Antibody Fv design against galactosyldiacylglycerol synthase

Target, galactosyldiacylglycerol synthase from unclassified Acidobacteriota (possibly one domain): MIKLYDNENENEVGIISEAQLDVLVEELADESLDEYTYNINPKVISYLEGSGADSDLITLLRRALGSRTSMELRYEPD

Starting Fv (heavy chain H: and light chain L:, each numbered sequentially): VH: EVQLQESGPSLVKPSQTLSLTCSVTGDLKKISYSSWIRKFPGNKLEYMGYINPFGITDYHPSLKSRISITRDTSKNQYYLQLNSVTTEDTATYYCASIFRGVWGAGTTVTVSS VL: DIVLTQSPATLSVTPGDSVSLSCRASQSVNNFLHWYQQKSHESPRLLIKYATVRASGIPSRFSGSGSGTDFTLSINSVETEDFGMYFCQQLESDIHTFGGGTKLEIK

Folding the sequences together gives this model.
Amino acid sequence: MIKLYDNENENEVGIISEAQLDVLVEELADESLDEYTYNINPKVISYLEGSGADSDLITLLRRALGSRTSMELRYEPD
Amino acid sequence: EVQLQESGPSLVKPSQTLSLTCSVTGDLKKISYSSWIRKFPGNKLEYMGYINPFGITDYHPSLKSRISITRDTSKNQYYLQLNSVTTEDTATYYCASIFRGVWGAGTTVTVSS
Amino acid sequence: DIVLTQSPATLSVTPGDSVSLSCRASQSVNNFLHWYQQKSHESPRLLIKYATVRASGIPSRFSGSGSGTDFTLSINSVETEDFGMYFCQQLESDIHTFGGGTKLEIK
């Protein structure tokens, strides 16, 4: 299992599976800020949804973003 | 785009260790998942294992006692070792980024005395 | 292990026919299912990702449907270049298993 963090406030935003992480890593290579960090915004989330990411992952990301226009998402091994 | 290429011996003797290298080139910014898959005579595909971005591996249970997947992130290379091979390990070996759907060309390995 | 059962094992058709290939999973894989085409002496080619999304550069005659345990690859108006092997692969579990394949051959 992989823990996701909001890199701006250090809060844990959820836990995802290896399959869900694979979607993030492979589809968001261009949105990577460093080794484990991604810039997330509504367009990125819509891109993931259109690329076939599962609804649980999409719901988690939208919830984590909230009303912000963007956020930094970080992942760590459990 | 991303390219993968397998390299290593085409002939290995029974009981020896098969060692293959996957070289990754192209438009890849980060270490991603790398999977090893093999195709037996008769077109059967077998997932062998992967290594994730943290360097954590997961192997097919039938191979777990004799397989090792490692990486060198500075070289963008992934390695497969399969110990104690038999003639039943004769196959074409692929490395792949399976979520991108990108596979290497494959390298055929024959296990024979 | 999640077992993927593909049917039929062989499908003989004439170019221009429309066909459907089945992949059934032993337990739910959600939408984590890819479809590949593999021709003789070539690497697998990704056709459909995540059950329904066509991969880049894949002709529109290929489409995927299904979720959970039952999945279908449809080819409308088969062309001569479409003959070969078709595999499904699940990526839901850490053991990314493949189906046994369907051979699409000329009648």

All structures and binding effects here were predicted rather than measured, and may be mistaken.

Trial 1. H:R100L + L:V53I removed a positive charge from CDR-H3 and enlarged a CDR-L2 side chain. The starting design had no reliable placement on the target, so neither old residue had assignable contacts. Predicted affinity declined from that of the start. The variant was also unplaced, leaving the cause unclear.

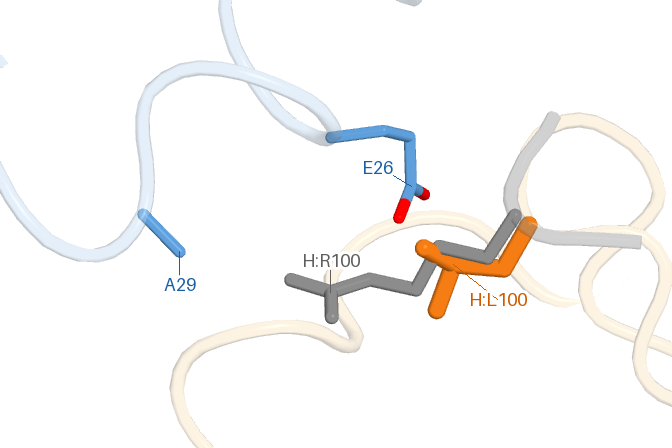
H:R100L near target Glu26 and Ala29, with the old side chain gray, the new one orange and target residues blue. Each close-up shows one of several predicted models, with close polar atoms joined by dashes; the text counts only contacts that most of the models share.

Trial 2. H:Y33G removed the side chain of H:Tyr33 in CDR-H1, whose contacts were unknown. Against the best design so far, predicted binding was equivalent. The pose remained uncertain, but the ring seemed dispensable. The mutation was not kept.

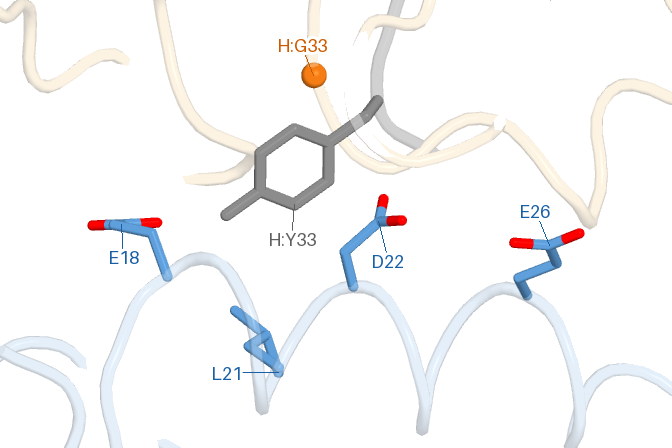
H:Y33G near target Glu18, Leu21, Asp22 and Glu26.

Trial 3. H:Y33E + L:N31P put an acid in CDR-H1 and a proline in CDR-L1, replacing residues with no established partners. The modelled grip on the target loosened. No dependable pose emerged. The acid may have been repelled by this acidic target, or proline may have distorted its loop.

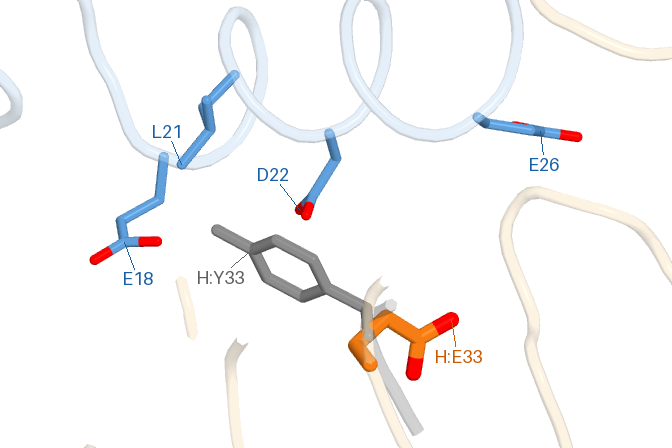
H:Y33E near target Glu18, Leu21, Asp22 and Glu26.

Trial 4. H:S32D + H:Y33M + H:Y50N + H:F54S added an acid and removed three aromatic rings across CDR-H1 and CDR-H2, all at positions with undetermined contacts. With these mutations, the predicted interaction was undermined. The variant had no settled pose, and no single mutation could be blamed.

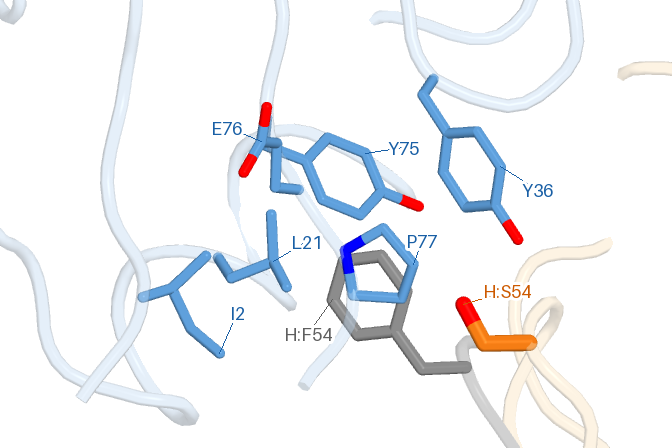
H:F54S near target Leu21, Tyr36, Tyr75 and Pro77.

Trial 5. H:F54A trimmed H:Phe54 in CDR-H2, still without known partners, to a methyl group. Relative to the best design so far, it weakened the predicted association. The pose stayed unresolved, but this lone mutation suggested that the ring supplied useful hydrophobic surface.

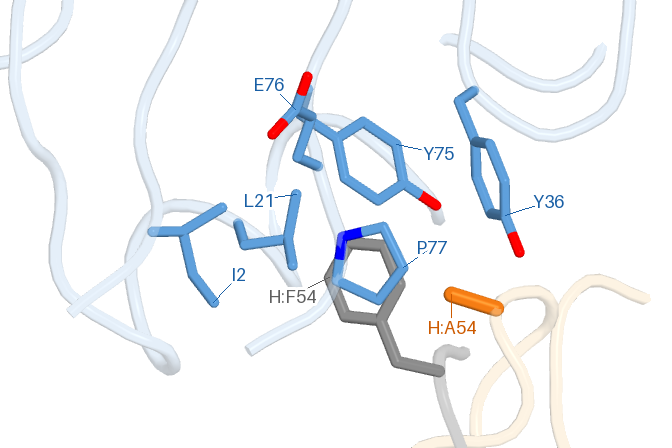
H:F54A near target Leu21, Tyr36, Tyr75 and Pro77.

Trial 6. H:K29N replaced H:Lys29 in CDR-H1, whose contacts were undefined, with a shorter, neutral residue. Computed affinity declined. No trustworthy contacts explained this, though losing a positive charge could plausibly reduce attraction to an acidic target.

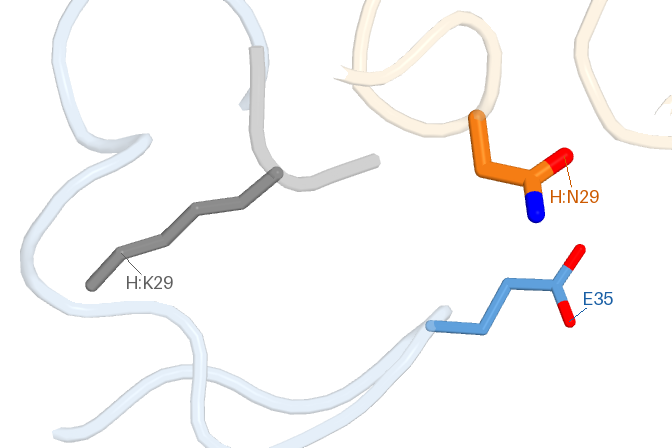
H:K29N near target Glu35, with the old binder laid onto the new pose.

Trial 7. H:I31L + H:Y50G + H:F99R + L:Y50K altered all three heavy-chain CDRs and CDR-L2, where no contacts could yet be assigned. Against the best design so far, still the start, predicted binding was weaker. The variant was again unplaced. Two added positive charges evidently did not suffice in a set that also removed three rings.

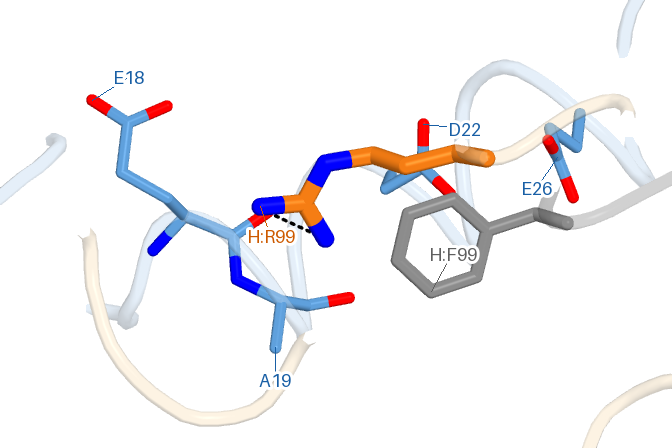
H:F99R near target Glu18, Ala19, Asp22 and Glu26.

Trial 8. L:F32Y added a hydroxyl to L:Phe32 in CDR-L1, which had no identifiable partners. The predicted grip tightened, and the mutation was carried forward. The Fv now took a well-defined pose, with L:Tyr32 resting against target Ala19 and Asp54 and hydrogen-bonding to Asp54. That bond, which the phenylalanine ring could not make, probably helped anchor the complex.

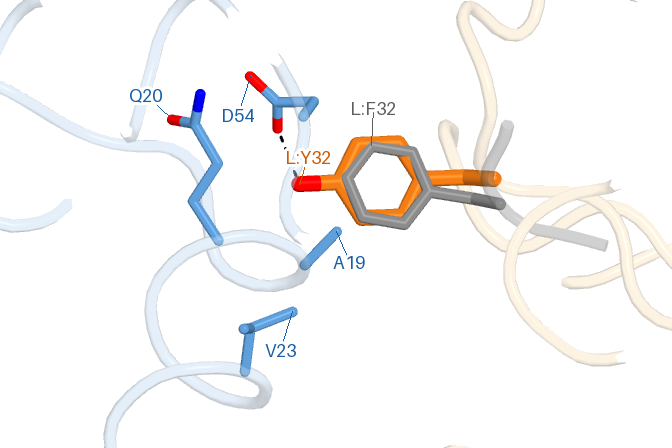
L:F32Y near target Ala19, Gln20, Val23 and Asp54.

Trial 9. L:Y32G removed the side chain that touched target Ala19 and bonded to Asp54. Once it was made, the modelled interaction was undermined. The pose became uncertain again, consistent with the loss of an anchor.

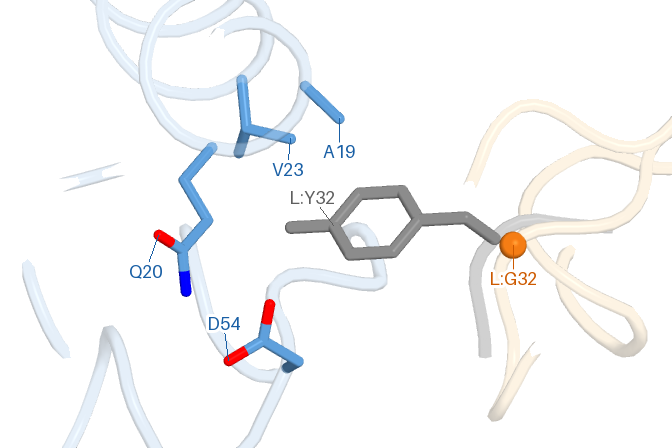
L:Y32G near target Ala19, Gln20, Val23 and Asp54.

Trial 10. H:K29M + H:F54Y + L:N31E + L:Y50D changed four contacting residues. H:Lys29 had grazed target Ala29 and Ser32, while H:Phe54 lay against target Tyr36, Tyr75, Glu76 and Pro77. L:Asn31 had bonded to the backbone of target Gly52 and touched Asp54, and L:Tyr50 had covered target Val23 and Gly52. The mutations greatly weakened the predicted association. No reliable pose survived. Placing two acids near target Asp54 while removing a lysine was a plausible cause, though no mutation was isolated.

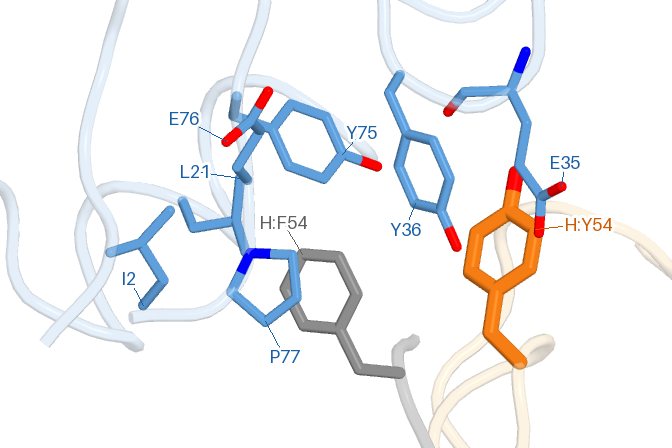
H:F54Y near target Tyr36, Tyr75, Glu76 and Pro77, with the variant laid onto the earlier pose.

Trial 11. H:S32D + H:Y33D + H:F99D + L:Y32F introduced three acids and reverted the CDR-L1 tyrosine, which bonded to target Asp54. H:Ser32 had touched target Val25 and hydrogen-bonded to Glu26. H:Tyr33 had bonded to the backbone of target Glu18 and touched Asp22, and H:Phe99 had contacted target Ala19 and Asp22. Predicted affinity fell steeply from the best design so far. The Fv could no longer be placed. Repulsion from target Asp22 and Glu26 probably compounded the loss of the tyrosine hydroxyl.

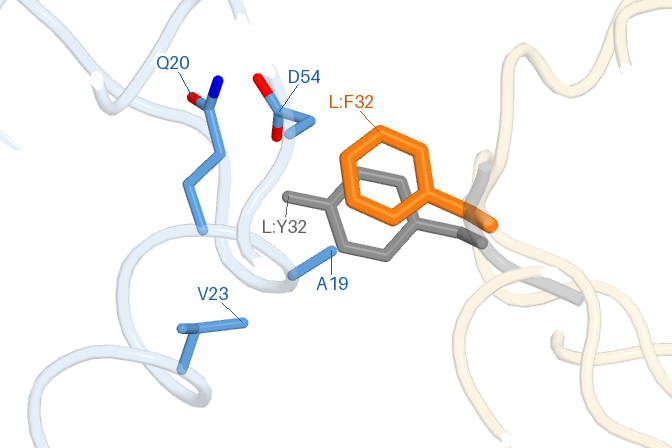
L:Y32F near target Ala19, Gln20, Val23 and Asp54, with the variant laid onto the earlier pose.

Trial 12. H:F99M replaced the CDR-H3 ring lying against target Ala19 and Asp22 with a flexible chain. Against the best design so far, modelled binding was equivalent, and the mutation was not kept. H:Met99 contacted target Asp22 and Glu26. H:Tyr33 gained a hydrogen bond to target Asp22, while H:Asn52 lost one to target Glu18, so the exchanges may have cancelled out.

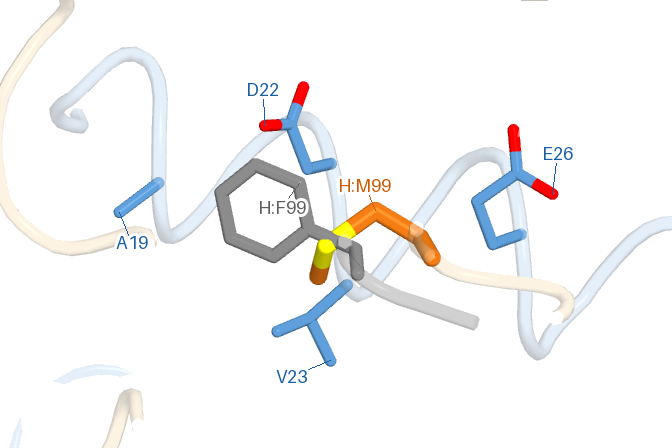
H:F99M near target Ala19, Asp22, Val23 and Glu26.

Trial 13. H:K29R + H:P53W + H:I98G + H:F99V changed all three heavy-chain CDRs. H:Lys29 had only brushed target Ala29 and Ser32, and H:Pro53 target Tyr75. H:Ile98 had no steady partner, and H:Phe99 had touched target Ala19 and Asp22. The computed grip tightened, and all four were carried forward.

H:Arg29 formed a salt bridge with target Asp30 and bonded to the backbone of Ala29. H:Trp53 spread across target Val25, Glu35, Tyr36 and Tyr75. H:Gly98 grazed target Glu26, which H:Val99 touched and engaged through a backbone hydrogen bond. H:Ser32 also gained packing against target Asp22 and Glu26. Together these gains apparently outweighed the costs: H:Arg100 lost its salt bridge to target Glu26, H:Phe54 left target Glu76, and H:Asp27 came near the like-charged target Asp30.

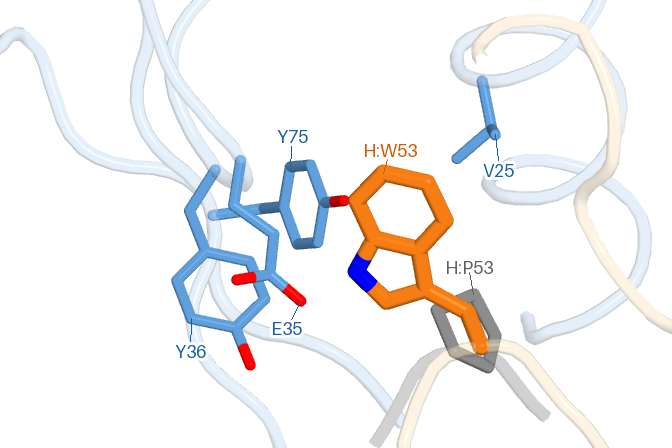
H:P53W near target Val25, Glu35, Tyr36 and Tyr75.

Trial 14. H:I56R + H:V99M replaced H:Ile56 in CDR-H2, which had no lasting contact, and H:Val99, which engaged target Glu26. With this pair, the predicted interaction was strengthened, and both were kept. H:Arg56 formed a salt bridge with target Glu18. H:Met99 retained the Glu26 contacts and also reached target Asp22. The salt bridge was a plausible contributor, since methionine had been neutral in trial 12, but that comparison was with phenylalanine in a different background.

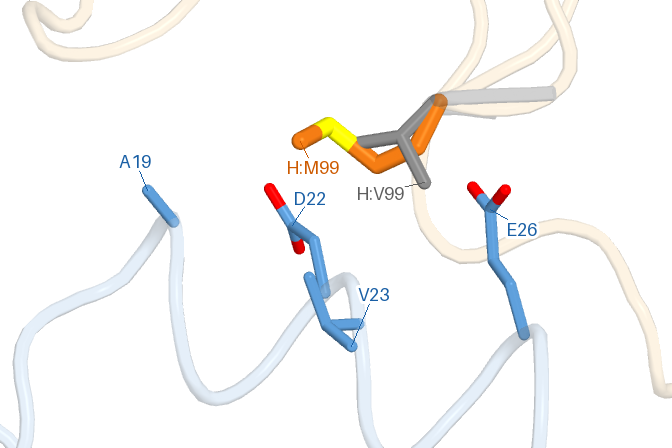
H:V99M near target Ala19, Asp22, Val23 and Glu26.

Trial 15. H:R56N + H:G98E + H:R100K + L:Y50W changed CDR-H2, CDR-H3 and CDR-L2. H:Arg56 had paired with target Glu18, H:Gly98 had brushed target Glu26, H:Arg100 had hydrogen-bonded to that same residue, and L:Tyr50 had lain over target Val23 and Gly52. Relative to the best design so far, the set weakened the predicted association.

The Fv adopted a different pose, in which H:Asn56 and H:Glu98 had no steady partners. H:Lys100 bonded to the backbone of target Glu26 and formed a salt bridge with Glu27. L:Trp50 bonded to target Glu31 and touched Asn41, Lys43 and Val44. The new contacts apparently did not compensate for those lost, including the Glu18 salt bridge.

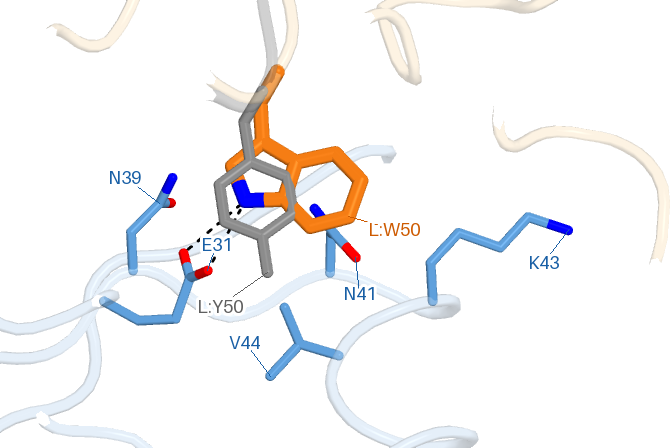
L:Y50W near target Glu31, Asn41, Lys43 and Val44, with the old binder laid onto the new pose.

Trial 16. H:Y33L replaced the ring resting on target Asp22 with an aliphatic side chain. Predicted affinity showed no real departure from the best design so far, and the mutation was not kept. H:Leu33 only skimmed target Asp22 and Glu26. As with glycine in trial 2, the ring appeared to matter little.

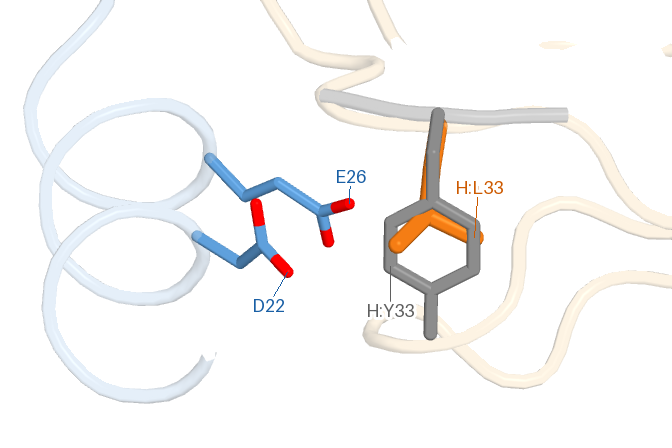
H:Y33L near target Asp22 and Glu26.

Trial 17. H:Y33R put a positive charge where the tyrosine touched target Asp22. Against the best design so far, predicted binding was stronger, and the mutation was kept. H:Arg33 formed a salt bridge with target Asp22, and L:Asp94 no longer sat close to the like-charged target Glu18. Since glycine and leucine had made little difference, charge pairing was the likely reason.

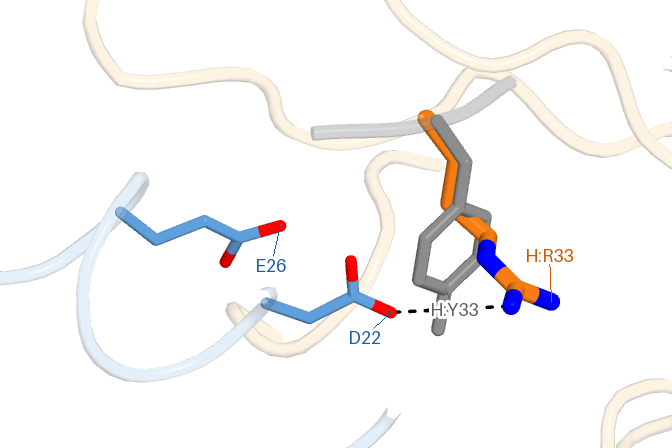
H:Y33R near target Asp22 and Glu26.

The best design overall came from trial 17 and carried H:K29R + H:Y33R + H:P53W + H:I56R + H:I98G + H:F99M + L:F32Y. It had a confidently modelled interface and was predicted to bind far better than the start.

Final Fv: VH: EVQLQESGPSLVKPSQTLSLTCSVTGDLRKISRSSWIRKFPGNKLEYMGYINWFGRTDYHPSLKSRISITRDTSKNQYYLQLNSVTTEDTATYYCASGMRGVWGAGTTVTVSS VL: DIVLTQSPATLSVTPGDSVSLSCRASQSVNNYLHWYQQKSHESPRLLIKYATVRASGIPSRFSGSGSGTDFTLSINSVETEDFGMYFCQQLESDIHTFGGGTKLEIK

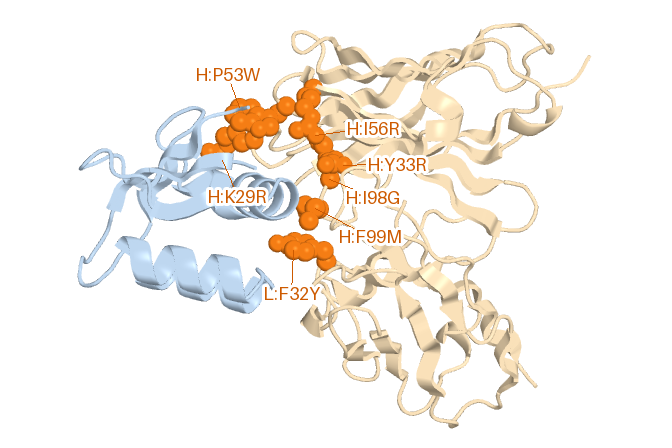
The final complex, with the target pale blue, the binder pale orange and side chains differing from the start as orange spheres.

The predictions favored positive charges aimed at specific target acids: H:Arg33 at Asp22, H:Arg56 at Glu18 and H:Arg29 at Asp30. They also favored tyrosine at L:32, hydrogen-bonding to target Asp54, supported by L:Asn31 and L:Tyr50 around target Gly52. The large aromatics H:Trp53 and H:Phe54 suited the target patch of Leu21, Tyr36, Tyr75 and Pro77. Target Glu26 was held by hydrogen bonds from H:Ser32, H:Arg100 and the backbone of H:99, where phenylalanine, valine and methionine were all accommodated. Among the gains, only L:Tyr32 and H:Arg33 were isolated by single mutations.

The predictions disfavored stripping the ring from L:32 or H:54 and replacing the basic residue at H:29 with a neutral one. Above all, they argued against adding acids opposite this acidic surface: every variant that did so was predicted to bind more weakly, although each also carried other mutations.